Biochemist: Which surface of the target, a NifU family protein from Spirochaetales, does this nanobody cover?

The target sequence is MADNIEKSVIDAINAIRPALQNDGGDIEFINYDAESKNAHVKLVGACAGCPMSQLTLTNGVQRYIRETVDPEITVINDNQI

The starting nanobody is QVQLVESGGGLVQAGGSLRLSCAASGFIYSLSFIYWYRQAPGKEREWVAAINRAFDLTEYADSVKGRFTISRDNAKNTVYLQMNSLKPEDTAVYYCYVDNGGEYWGQGTQVTVSA

Computed backbone of the complex, before any changes:
């Protein structure tokens, strides 16, 4: 059960990467915690440097994952602990 | 830095249609959503629809679902709102909005639906 959700999260993140790469950044999957439904990621490159941009991008990733995987998943940006 | 310019508003009879445009300039993240809001006289501004720039993710307020369609043309950096089956209750100033590391609003375009 949890392994299927984690794979779906990874697949969703891989689908997001081209959009971020086109903007000059990228995203790394870190961990999916099935108990909390937290998906941990790290924004890299041009996406990493600005707190307001990080919030905008983290929200975009979360809305995509909630639509495509599970509406209860929260995305945590590990750049900001 | 981001500028949004709405156009396409006007006067239309109930049951009619209008298409609004939101032309954006400046850099917008691919994962950002662009929104339509509206504000009727004497009321608070309310959300109408949203679209993601990178993906086919659209959302609609219940009051417009089935009648309005949001779309985009990324080559023109433009978002559209097709409004069909218009009602007098849809009369409002329609605003384009984006959260792109900060909040950016257009100046609005008036839509008036007569009975």
């Amino acid at each position: 059960m949890a392994d299927n959700i984690e794979k779906s999260v990874i697949d969703a993140i891989n689908a997001i990467r081209p959009a971020l790469q086109n903007d000059g950044g990228d995203i790394e999957f870190i961990n999916y915690d099935a108990e909390s439904k937290n998906a941990h990621v790290k924004l890299v490159g041009a996406c990493a440097g600005c707190p307001m941009s990080q919030l905008t991008l983290t929200n975009g990733v979360q809305r995509y994952i909630r639509e495509t995987v599970d509406p209860e998943i929260t995305v945590i940006n590990d750049n900001q602990i | 830095q981001v500028q949004l310019v709405e156009s396409g508003g006007g006067l239309v009879q109930a049951g009619g249609s209008l298409r609004l445009s939101c032309a954006a300039s400046g850099f917008i993240y691919s994962l950002s959503f662009i929104y339509w809001y509206r504000q009727a006289p004497g009321k608070e501004r309310e959300w109408v629809a949203a679209i993601n720039r990178a993906f086919d993710l659209t959302e609609y307020a219940d009051s417009v679902k089935g009648r309005f369609t949001i779309s985009r043309d990324n080559a023109k950096n433009t978002v559209y709102l097709q409004m069909n089956s218009l009602k007098p209750e849809d009369t409002a100033v329609y605003y384009c909005y984006v959260d792109n590391g900060g909040e950016y609003w257009g100046q609005g375009t008036q839509v008036t639906v007569s009975a």

Structural biologist: A mostly helical face, with hydrophobic residues flanked by charged ones. All structures and outcomes here come from computation, not measurement. Numbering runs sequentially along each chain, without an antibody scheme.

Biochemist: What comes of F to W at position 55 with G to D at position 102?

Structural biologist: The pair is predicted to be strongly deleterious. Binder F55 in CDR2 rests against target I16 and Y64, while G102 in CDR3 has no steady partner. The variant cannot be placed confidently, and either swap could be responsible.

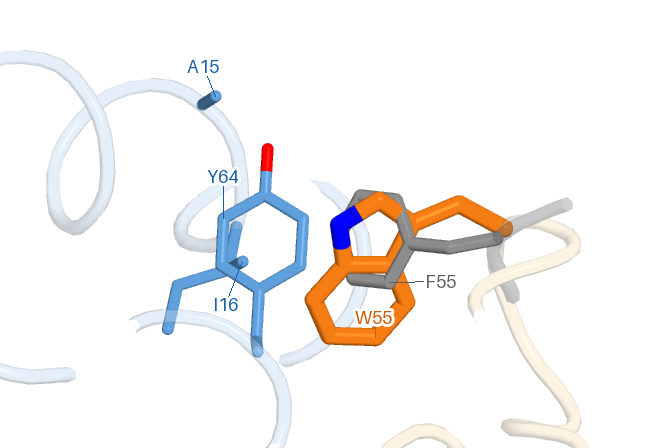
F to W at position 55, old side chain gray and new orange, with target A15, I16 and Y64 in blue. Here and below, any dashes link polar atoms that lie close in one sampled model; some don't hold up in repeat predictions, and the text doesn't count them.

Biochemist: And L to N at position 57 with G to I at position 102?

Structural biologist: This is predicted to be deleterious. Binder L57 in CDR2 lies against target Y64 and E67. Asparagine may pack less well there, but no reliable pose emerges.

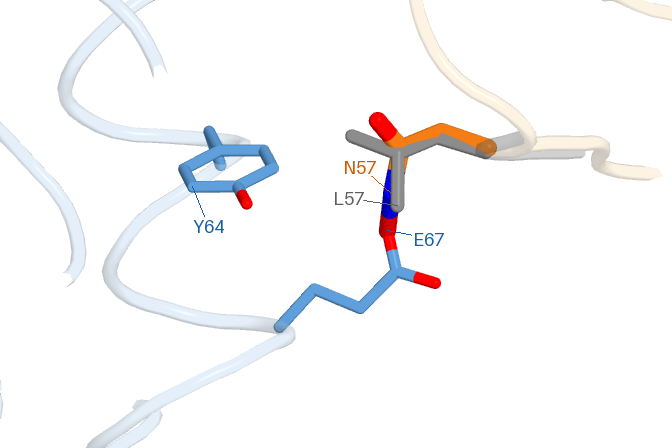
L to N at position 57, with target Y64 and E67.

Biochemist: What about F to W at position 33 with N to Q at position 100?

Structural biologist: Strongly deleterious, by prediction. Binder F33 in CDR1 leans on target R63, and N100 in CDR3 grazes target T56. Both replacements are larger, but their contacts are uncertain.

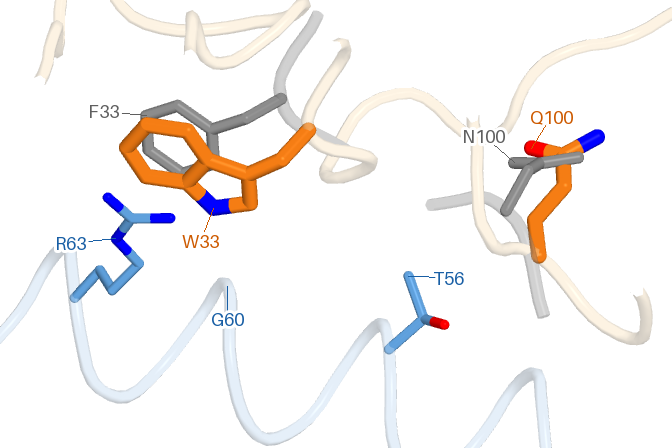
F to W at position 33 and N to Q at position 100, with target T56, G60 and R63.

Biochemist: How does Y to S at position 29 with Y to P at position 35 fare?

Structural biologist: It is predicted to be strongly deleterious. Binder Y29 hydrogen-bonds to target S53 and covers target L57, while binder Y35 bonds to target R63. The variant has no dependable pose. Serine lacks the ring's reach, and proline may distort the strand.

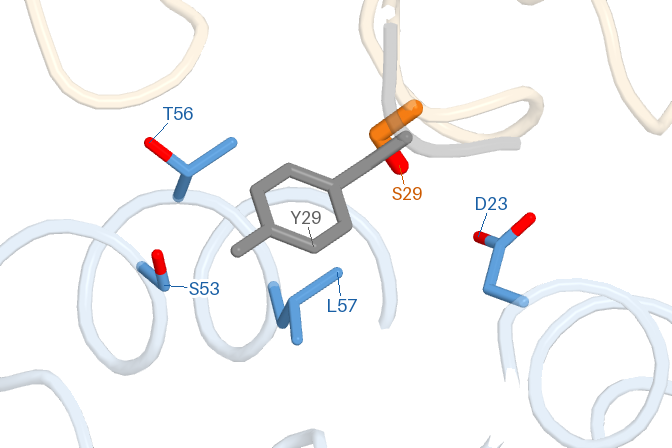
Y to S at position 29, overlaid on the earlier pose, with target D23, S53, T56 and L57.

Biochemist: And L to F at position 31?

Structural biologist: The predicted effect is deleterious. Binder L31 in CDR1 nestles against target I16 and L20. Phenylalanine is also hydrophobic, yet leaves the pose uncertain, so shape probably matters.

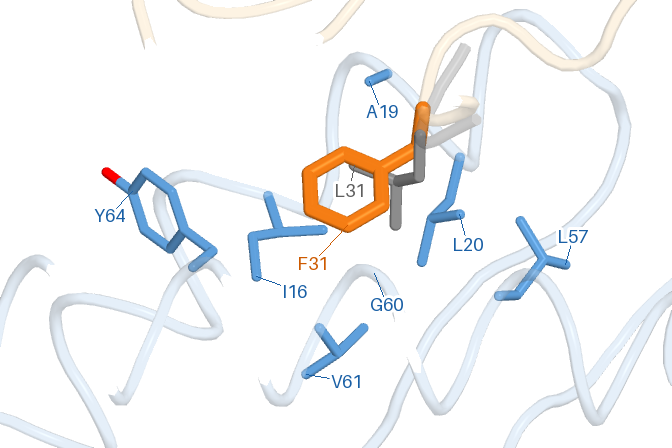
L to F at position 31, with target residues including I16, L20 and L57.

Biochemist: What about L to Y at position 31?

Structural biologist: That is predicted to be strongly deleterious, again without a trustworthy pose. Both rings may be too bulky for leucine's niche, and burying a hydroxyl could cost more still.

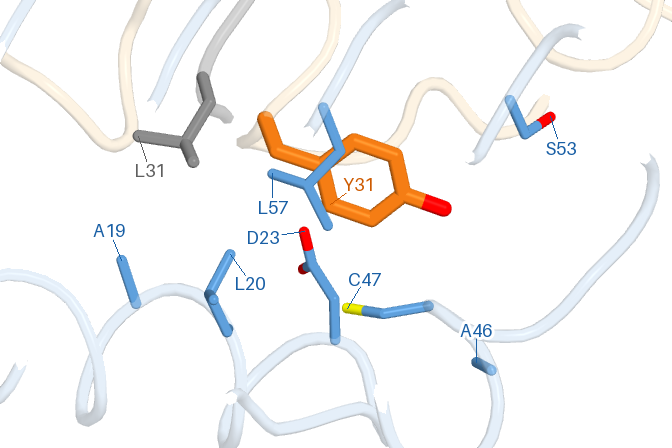
L to Y at position 31, with target residues including L20, D23 and S53.

Biochemist: What comes of S to N at position 30 with A to Y at position 54?

Structural biologist: This variant is predicted to be beneficial and replaces the start as the current lead. Binder N30 keeps serine's hydrogen bonds to target D23 and adds one to the backbone of target A19. In CDR2, Y54 packs against A19, which alanine only brushed. Binder Y29, Y35 and F55 also gain packing on target D23, R63 and A19, respectively. The longer side chains seem to improve the fit, though neither can take sole credit.

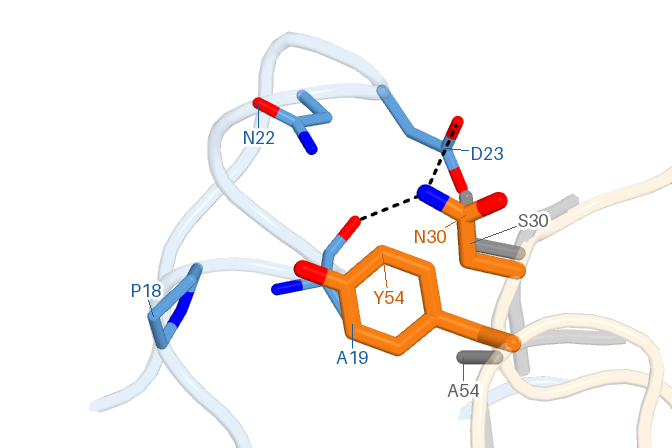
S to N at position 30 and A to Y at position 54, with target P18, A19, N22 and D23.

Biochemist: And N to D at position 30 with F to D at position 33?

Structural biologist: Together they are predicted to be strongly deleterious, with no clear pose. Aspartate at 30 would lose the amide donor and might repel target D23. At 33, it removes the ring lying on target R63.

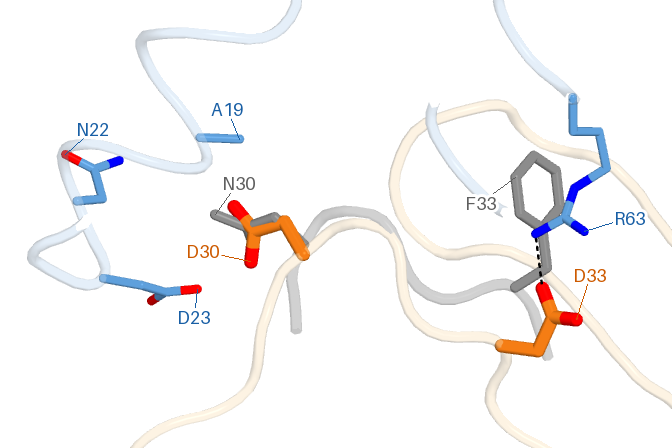
N to D at position 30 and F to D at position 33, with target A19, N22, D23 and R63.

Biochemist: How about Y to R at position 54?

Structural biologist: A strongly deleterious swap, the prediction says. Placement becomes unreliable, perhaps because a flexible, charged chain cannot replace a ring against the methyl group of target A19.

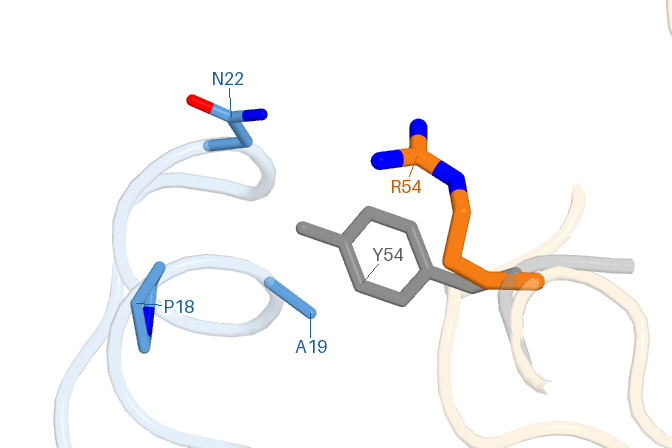
Y to R at position 54, with target P18, A19 and N22.

Biochemist: And Y to F at position 29 with F to G at position 55?

Structural biologist: This is also predicted to be strongly deleterious, and the pose is unresolved. The binder gives up the hydroxyl that can bond to target S53 and the ring covering target I16, A19 and Y64. Either loss could matter.

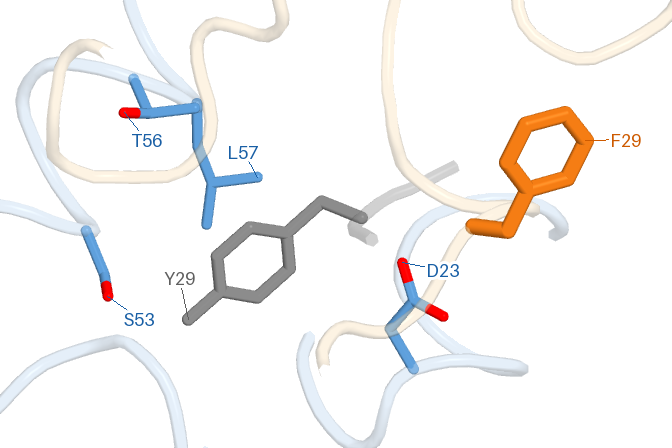
Y to F at position 29, overlaid on the earlier pose, with target D23, S53, T56 and L57.

Biochemist: What about F to N at position 27 with Y to N at position 54?

Structural biologist: The predicted result is strongly deleterious. Binder F27 in CDR1 rests on target D23, whereas N27 finds no lasting partner. Binder N54 only skims target A19, where tyrosine packs. Lost aromatic packing is a plausible cause.

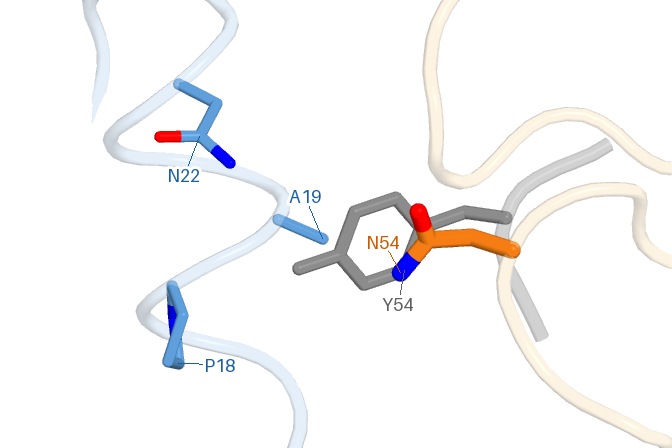
Y to N at position 54, with target P18, A19 and N22.

Biochemist: And Y to K at position 35 with G to D at position 101?

Structural biologist: The pair is predicted to be beneficial, so both join the current lead. Binder K35 trades tyrosine's bond and packing with target R63 for a nearby like charge. In CDR3, D101 loses glycine's backbone bond to target T56 and hardly reaches target M52 and S53. Binder N100 gains a backbone bond to T56 as D99 loses a hydrogen bond there, and binder E59 is no longer close to the like charge of target E67. These mixed changes don't clearly explain the gain.

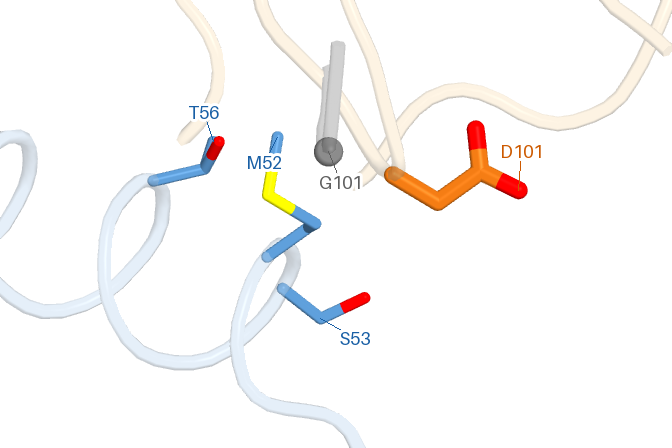
G to D at position 101, with target M52, S53 and T56.

Biochemist: How does L to R at position 57 fare?

Structural biologist: It is predicted to be strongly deleterious. Arginine might seem suited to target E67, but no credible pose results. Leucine's nonpolar packing against target Y64 probably matters more.

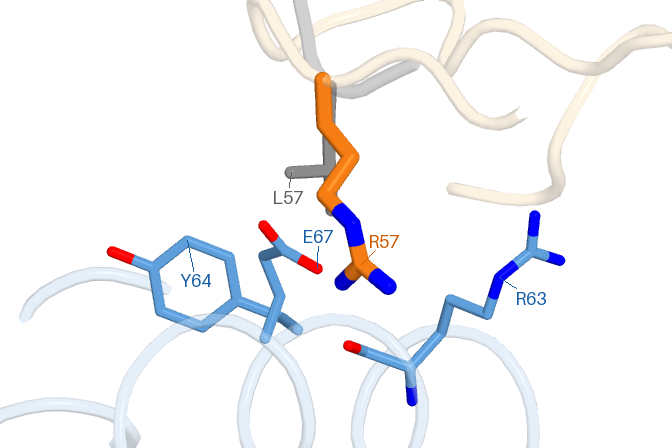
L to R at position 57, overlaid on the earlier pose, with target R63, Y64 and E67.

Biochemist: And N to S at position 30 with F to Y at position 33?

Structural biologist: Prediction makes this strongly deleterious. Binder S30 bonds to target N22 and D23 but loses the bond to A19's backbone, while Y33 still rests on target R63. Binder L31 shifts from target L57 toward A19, binder F55 leaves A19, and binder E59 again approaches target E67. That rearrangement may be the cost.

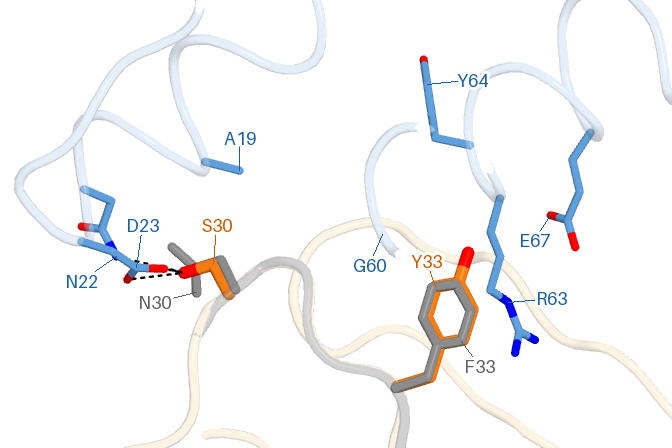
N to S at position 30 and F to Y at position 33, with target residues including A19, D23 and R63.

Biochemist: What about A to D at position 50?

Structural biologist: This swap is predicted to be beneficial and enters the current lead. Binder A50 in CDR2 scarcely meets target R63, whereas D50 forms a salt bridge with it. As this is the only swap, that charge pairing is the likely reason.

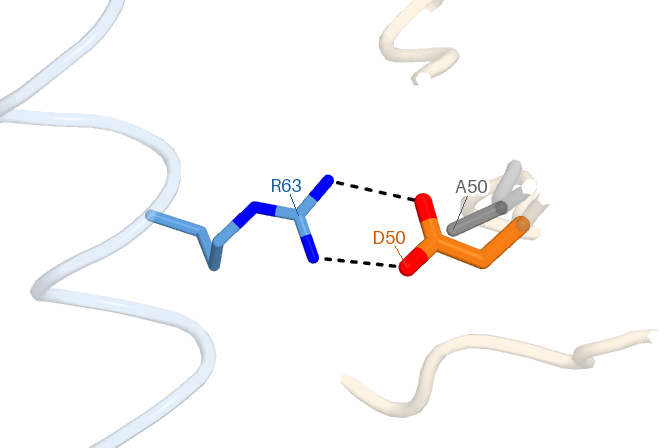
A to D at position 50, with target R63.

Biochemist: And N to Y at position 30?

Structural biologist: It is predicted to be deleterious. Binder Y30 lies against target A19 and N22 and keeps its backbone bond to D23. The amide's bonds to D23 and A19 disappear, and packing apparently cannot compensate.

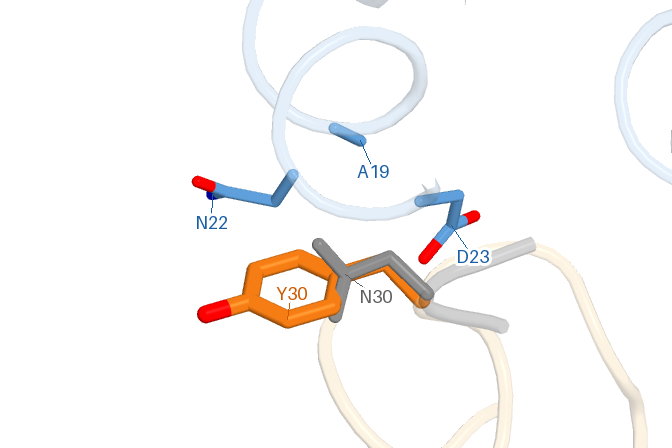
N to Y at position 30, with target A19, N22 and D23.

Biochemist: Which design is best overall?

Structural biologist: The one carrying S to N at position 30, Y to K at position 35, A to D at position 50, A to Y at position 54 and G to D at position 101. Together they are predicted to be strongly beneficial relative to the start, with a confidently modelled interface.

Its sequence is QVQLVESGGGLVQAGGSLRLSCAASGFIYNLSFIKWYRQAPGKEREWVADINRYFDLTEYADSVKGRFTISRDNAKNTVYLQMNSLKPEDTAVYYCYVDNDGEYWGQGTQVTVSA

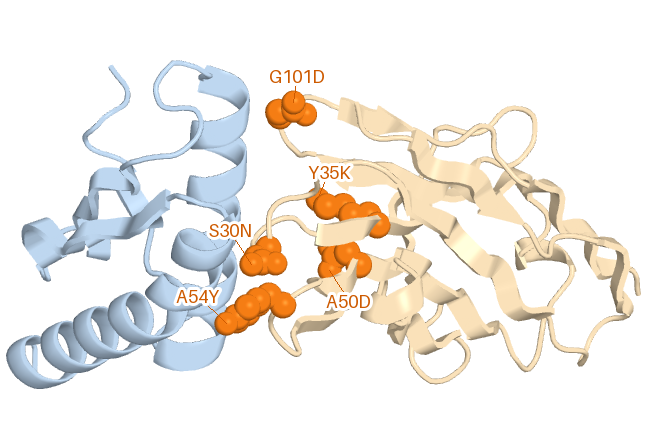
The final complex, target pale blue and binder pale orange, with side chains that differ from the start as orange spheres.

Biochemist: So what does this target want from a binder?

Structural biologist: The predictions favor leucine at binder position 31 against target I16, L20, L57 and G60, and at binder position 57 against target Y64. Around target A19 and D23, they favor a hydrogen-bonding asparagine at 30 and an aromatic ring at 54. Target R63 suits an aspartate at 50, alongside the salt bridge from binder E59.

The best design also keeps binder F27, Y29, F33 and F55, though these change only in paired swaps, and CDR3 backbone bonds to target T56. The predictions argue against rings at 30 or 31, arginine at 54 or 57, and combinations that strip away the aromatic packing around target A19 and D23.